# Minibinder variants against a Bacillota S24/S26 peptidase domain protein

The target is a peptidase S24/S26A/S26B/S26C domain-containing protein from Bacillota.

Target sequence: MNYDYEGKENAITAEHLKNGEVCKVIGFGQSMSPILKSGQPVICEPVTEETDLKKNDIVLCKVKGKYYLHKISAIKNGVSYQISNNHGHVNGTISRNNIYGKVIEIL

Starting binder sequence: MLKSEKALKKIRKDVKKAKKAGDTKKIKKLKKRIKKAIKELQKENKNSPKIIFGSIEGVAQLTLRVVADKKATLDDLDEALKHAILAVKAEEV

Structure prediction before any mutation:
Amino acid sequence: MNYDYEGKENAITAEHLKNGEVCKVIGFGQSMSPILKSGQPVICEPVTEETDLKKNDIVLCKVKGKYYLHKISAIKNGVSYQISNNHGHVNGTISRNNIYGKVIEIL
Amino acid sequence: MLKSEKALKKIRKDVKKAKKAGDTKKIKKLKKRIKKAIKELQKENKNSPKIIFGSIEGVAQLTLRVVADKKATLDDLDEALKHAILAVKAEEV
């Protein structure tokens, strides 16, 4: 039986971020180790048009219908954001519209 | 500070014991205990004036789906409890 705990949490958090709410969220699993350990709480603030998104920022985002708390591994032409885990696996490349939150504090 | 952390940990110990013994007959009773603990967790989470969200409501909703799933195994219960405990611990930070 397979339940997507990370995806469910991130989808709920994305809705709050879209409403302008700062969120505390945790990552599950090892995809962002050692930067984020499983259970690591972070503070995630909404991404707005004024938010500065840089390479290596950790973002809450949607890639190909799935929600991730992963890093920006490359920025292409200033408008496209490659999203990857911390171990070299690329989830995909998305526009800013699919980036809902930016991690501003690792607790 | 969430009282639910202690309850979830106690249930998880019993799930792990049942897993080690192969005692699948305990699944229904364990599901009832998990459901009760998750409902209490949801109440505690709503009554706490914290940053609006996070992982607790997501893990609670999914855990309720796990305990409602007639095909859920002891491994599924253990995994749900693991994630619920992680979320509760993270909320305390």

All structures and outcomes here are computed predictions, and none has been tested by experiment.

## Trial 1: D76 to M, A90 to N

Swapping D to M at position 76 and A to N at position 90 makes for a far worse predicted binder than the start. In the starting binder's helix 4, D76 rests against target M1 and Y3, and A90 against target I26 and P41. The variant cannot be placed reliably, so the cause is unclear. The start remains the working design.

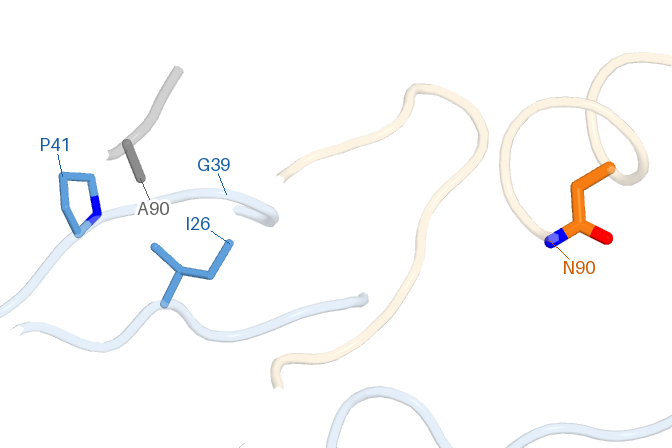
A to N at position 90, overlaid on the earlier pose, with the old side chain gray, the new one orange, and target I26, G39 and P41 blue. Only one of the repeated predictions is pictured each time, with dashes for its possible hydrogen bonds; only those that persist from model to model count as bonds in the text.

## Trial 2: G54 to P

With G to P at position 54, predicted affinity increases. In binder helix 3, glycine only grazes target T13 and K24, whereas proline nestles against target I12, T13, H16 and C23. Binder F53 also gains contact with target V25, and binder V59 with target F28. The ring probably fills empty space and stiffens the backbone. This becomes the working design.

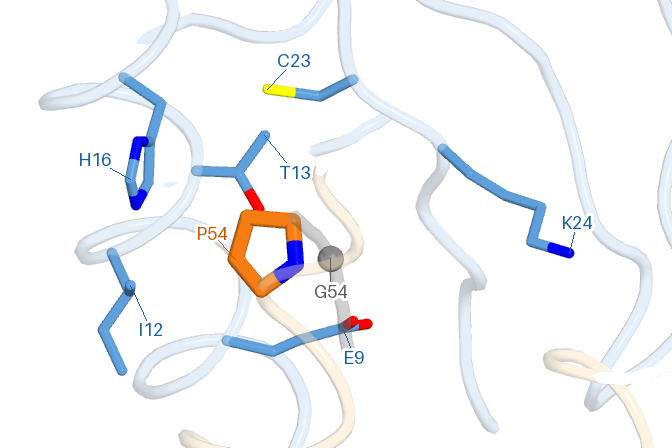
G to P at position 54, with target E9, I12, T13, H16, C23 and K24.

## Trial 3: L86 to S, A90 to Y

L to S at position 86 with A to Y at position 90 is likely a large setback. Binder L86 normally covers target F28, and binder A90 fits against target I26 and P41. No dependable complex emerges. Serine may give up hydrophobic contact, tyrosine may be too bulky, or both.

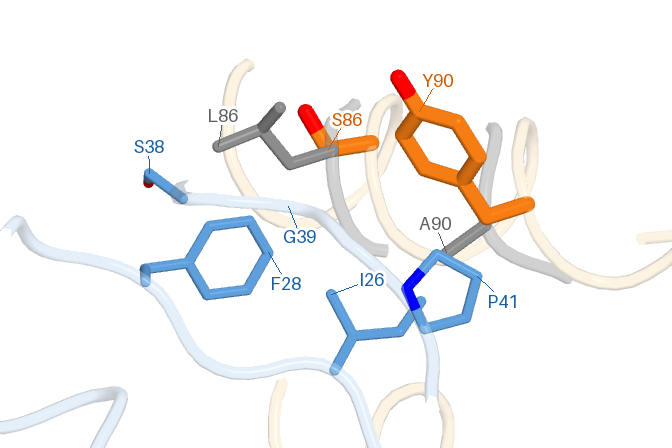
L to S at position 86 and A to Y at position 90, with target I26, F28 and P41.

## Trial 4: E79 to S

Our model suggests that E to S at position 79 has little effect on recognition of the target. Either side chain on binder helix 4 only brushes target Y5, so there seems little to lose. The swap is not kept.

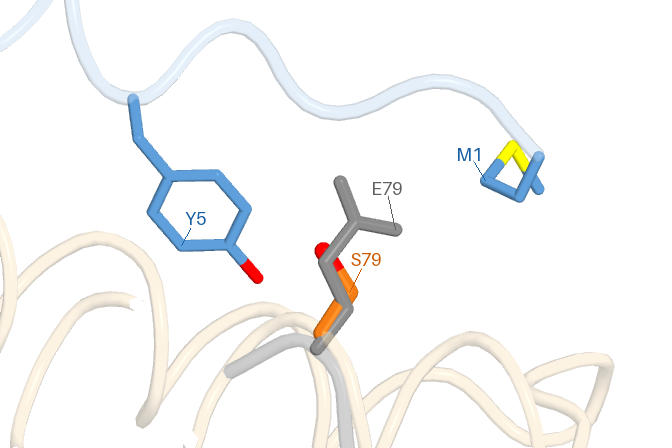
E to S at position 79, with target M1 and Y5.

## Trial 5: I52 to V, H83 to I

Taken together, I to V at position 52 and H to I at position 83 appear to strongly disfavor modelled binding. Binder loop residue I52 touches target H16, E21 and C23, while binder H83 in helix 4 meets target Y5 and F28. Smaller side chains may fall short of these surfaces, but the variant's placement is too uncertain to tell.

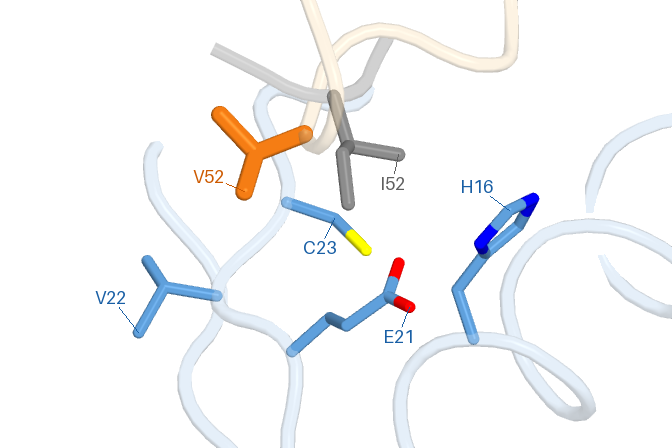
I to V at position 52, with target H16, E21, V22 and C23.

## Trial 6: D69 to I

For predicted binding, D to I at position 69 is highly detrimental. Binder D69, in the loop between helices 3 and 4, hydrogen bonds to target Y3. An isoleucine side chain cannot make that bond, which may be why the variant finds no convincing position on the target.

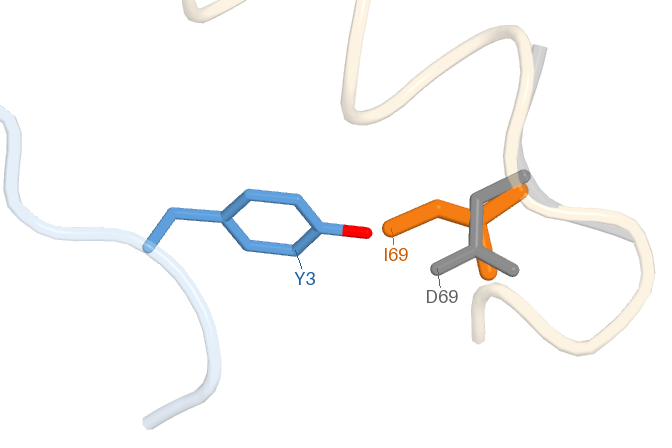
D to I at position 69, overlaid on the earlier pose, with target Y3.

## Trial 7: I52 to F, P54 to F

I to F at position 52 with P to F at position 54 makes for a far worse binder in the model. The original binder residues sit together against target H16 and C23, with the proline also reaching target I12 and T13. Aromatic rings may overfill this patch, though there is no trustworthy structure to confirm it.

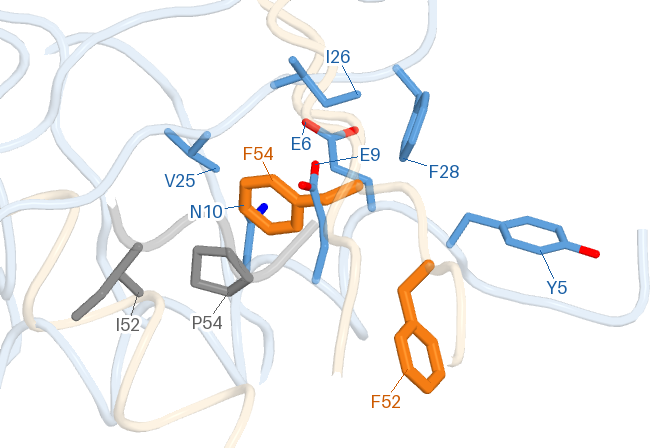
I to F at position 52 and P to F at position 54, overlaid on the earlier pose, with target Y5, E9, V25, I26 and F28.

## Trial 8: H83 to W, E91 to W

With H to W at position 83 and E to W at position 91, computed affinity decreases. On binder helix 4, W83 still meets target Y5 and F28, and W91 keeps the backbone hydrogen bond to target K24. Binder V59, however, loses target F28, perhaps because the larger ring at 83 disturbs nearby packing.

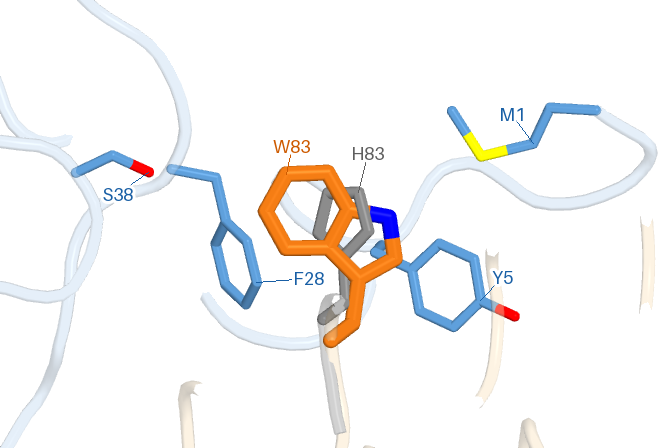
H to W at position 83, with target M1, Y5, F28 and S38.

## Trial 9: T63 to V

T to V at position 63 is likely a wash. This site on binder helix 3 only skims target Y5 before and after, so trading a hydroxyl for a methyl seems to matter little. The working design is unchanged.

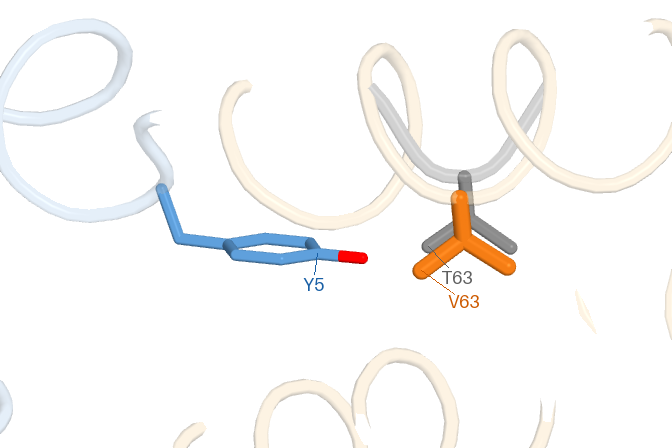
T to V at position 63, with target Y5.

## Trial 10: V66 to I, A90 to I

Our model suggests that V to I at position 66 with A to I at position 90 severely hinders recognition. Binder V66 in helix 3 lies against target Y3, and binder A90 against target I26 and P41. The variant has no reliable fit. Both swaps add bulk at existing contacts, so crowding is plausible at either.

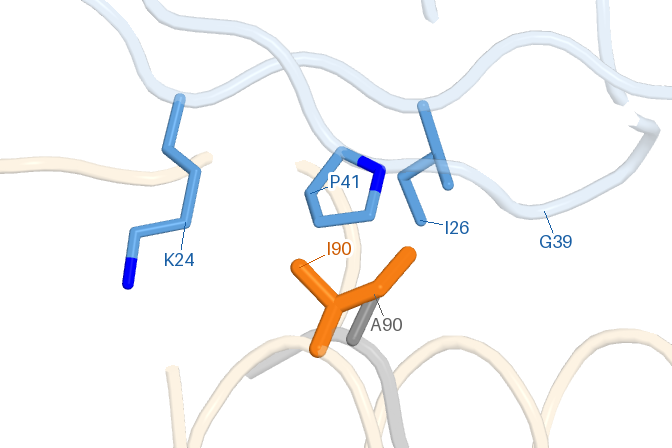
A to I at position 90, with target K24, I26, G39 and P41.

## Trial 11: A80 to T, V93 to I

Taken together, A to T at position 80 and V to I at position 93 appear to strongly disfavor predicted binding. Binder A80 in helix 4 hardly reaches target Y5, while the binder's terminal V93 leans on target P41 and L107. The new complex is poorly defined, and the old contacts do not explain so large a loss.

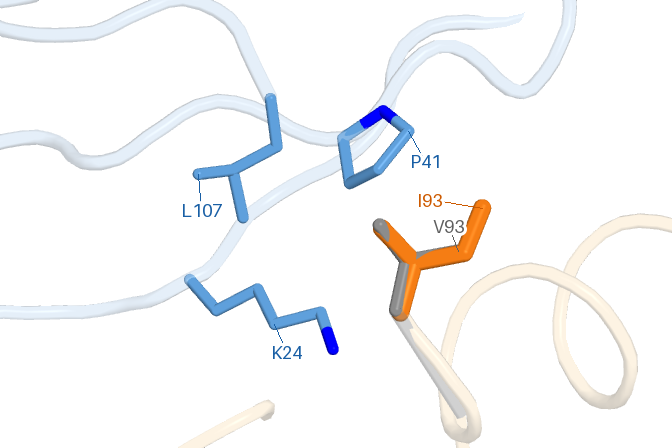
V to I at position 93, with target K24, P41 and L107.

## Trial 12: I51 to G, L86 to A

For modelled binding, I to G at position 51 with L to A at position 86 is very detrimental. Binder loop residue I51 contacts target C23 and K24, and binder L86 contacts target F28. Both swaps strip away hydrophobic surface, a likely reason that no credible bound arrangement remains.

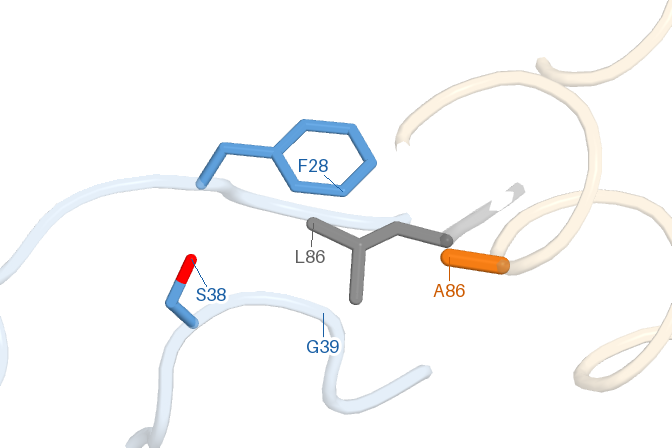
L to A at position 86, with target F28, S38 and G39.

## Trial 13: E91 to L

Against the target, E to L at position 91 makes for a better predicted binder. The backbone hydrogen bond to target K24 persists. Binder L86 picks up target S38, while binder S55 loses its hydrogen bond to target E9 and binder Q61 lets go of target K8. These mixed shifts do not explain the gain. The swap joins P54 in the working design.

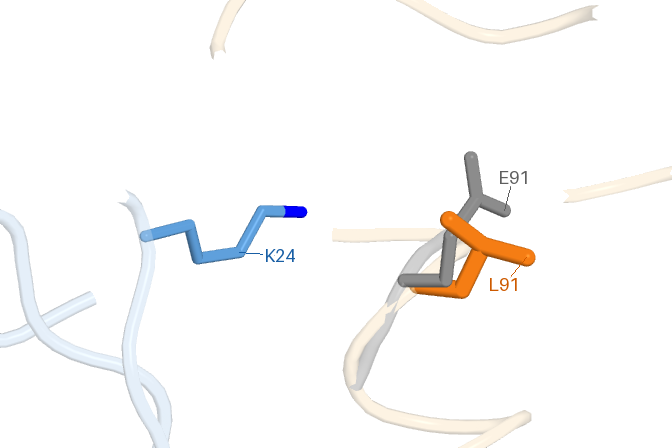
E to L at position 91, with target K24.

## Trial 14: F53 to D

With F to D at position 53, predicted affinity falls sharply. Binder loop residue F53 spreads across target strand residues K24, V25 and I26, but aspartate reaches only the lysine. Binder I51 also loses target V22, although binder A90 gains target I26. A short, charged side chain seems ill suited to this largely nonpolar stretch.

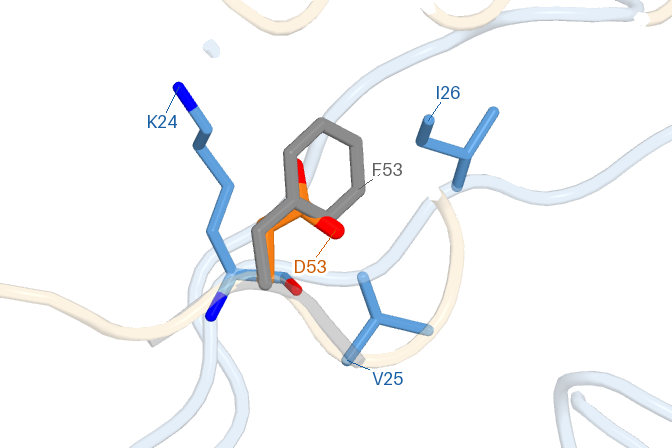
F to D at position 53, with target K24, V25 and I26.

## Trial 15: A87 to V, L91 to Q

A to V at position 87 with L to Q at position 91 is likely a major setback. On binder helix 4, V87 presses on target I26, which alanine scarcely reaches, and Q91 retains the backbone bond to target K24. Binder S55 loses its packing and hydrogen bond with target I26, possibly displaced by the valine, and binder I52 loses target C23. New hydrogen bonds from binder Q61 and H83 to target K8 and E9, respectively, apparently do not compensate.

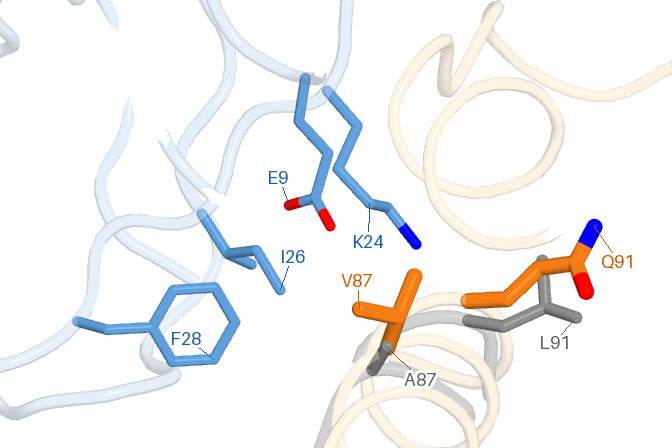
A to V at position 87 and L to Q at position 91, with target E9, K24, I26 and F28.

## Trial 16: E57 to I, L86 to I

Our model suggests that E to I at position 57 with L to I at position 86 enhances recognition. Position 57 in binder helix 3 still only grazes target I12, and binder I86 keeps target F28 but drops S38. Binder S55 and Q61 regain their hydrogen bonds to target E9 and K8, while binder I52 and A90 lose target E21 and P41, respectively. Helix 3 may be better seated, though neither swap can be credited alone. Both enter the working design.

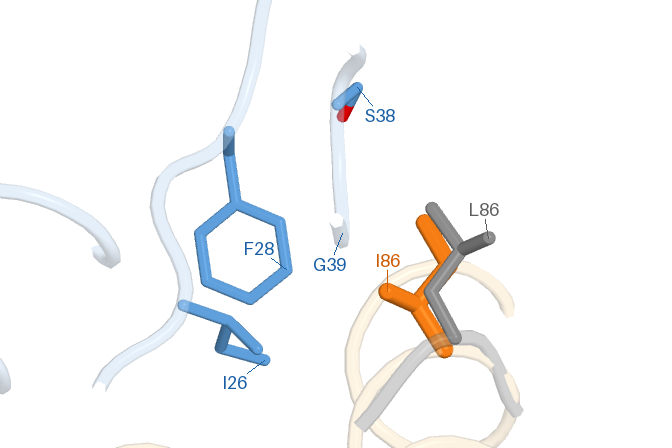
L to I at position 86, with target I26, F28, S38 and G39.

## Trial 17: F53 to Y, R65 to E

Taken together, F to Y at position 53 and R to E at position 65 appear to favor predicted binding. In binder helix 3, R65 puts a positive charge near target K8, whereas E65 forms a salt bridge with it. Binder Y53 keeps target K24 and I26 but not V25. Binder A90 regains target P41, binder Q61 loses its hydrogen bond to target K8, and binder V93 loses target L107. The charge reversal is a plausible cause, but is not tested alone. Both swaps are carried forward.

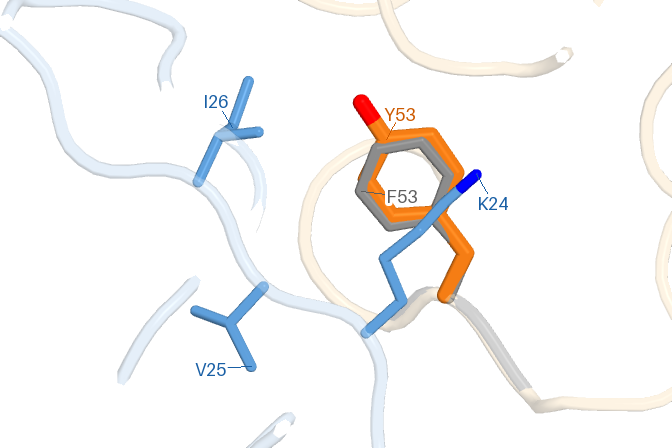
F to Y at position 53, with target K24, V25 and I26.

## Trial 18: I52 to Y, Y53 to D

For computed binding, I to Y at position 52 with Y to D at position 53 is strongly detrimental. Binder Y52 keeps target H16 and the backbone pairing with target K24, but loses target C23. Binder D53 gives up target I26, which binder A90 now touches, and binder L62 loses target D4. As in trial 14, removing the ring at 53 probably contributes.

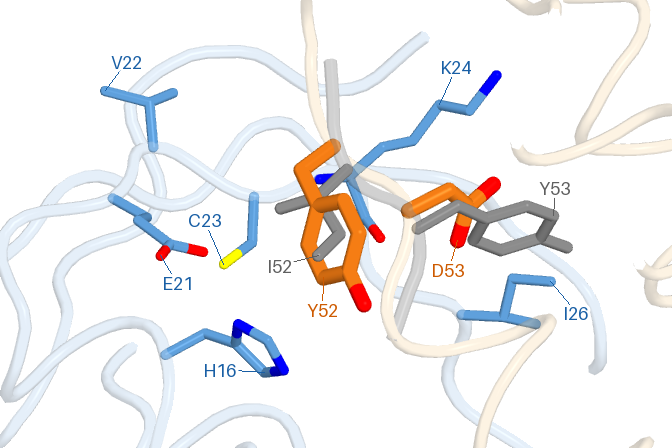
I to Y at position 52 and Y to D at position 53, with target H16, C23, K24 and I26.

## The final design

The best design comes from trial 17 and is predicted to bind far better than the start, with a confidently modelled interface. It differs from the start at binder Y53, P54, I57, E65, I86 and L91.

Final binder sequence: MLKSEKALKKIRKDVKKAKKAGDTKKIKKLKKRIKKAIKELQKENKNSPKIIYPSIIGVAQLTLEVVADKKATLDDLDEALKHAIIAVKALEV

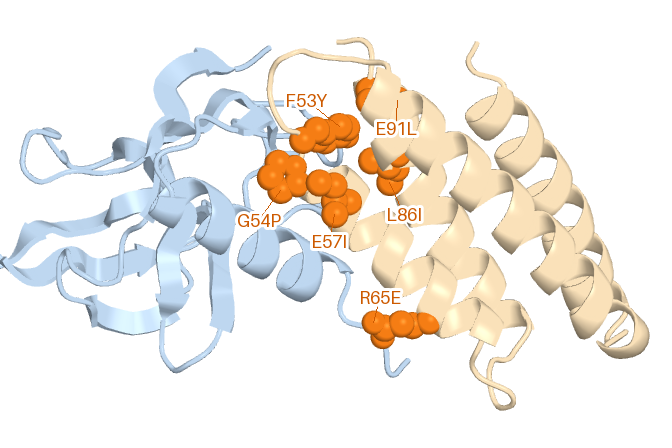
The final complex, with the target pale blue, the binder pale orange and side chains that differ from the start as orange spheres.

## What this target wants from a binder

The predictions favor a hydrophobic binder loop along target V22 to I26, with isoleucines at 51 and 52, backbone pairing to target K24, and an aromatic ring at 53. Next, binder P54 fills the space by target I12, T13, H16 and C23, and binder S55 hydrogen bonds to target E9 and the I26 backbone.

Near the target's N terminus, they favor acidic binder residues: D69 for target Y3 and probably E65 for target K8. Binder L62 and V66 supply nonpolar contact alongside. On binder helix 4, the preferred set is H83 and I86 against target F28, a small A90 against target P41, and leucine at 91.

The clearest swaps to avoid are aspartate at binder position 53 and isoleucine at 69. Enlarging binder A87 or A90, shrinking 51 or 86, and replacing I52 or H83 also look unfavorable, although that evidence comes only from paired swaps.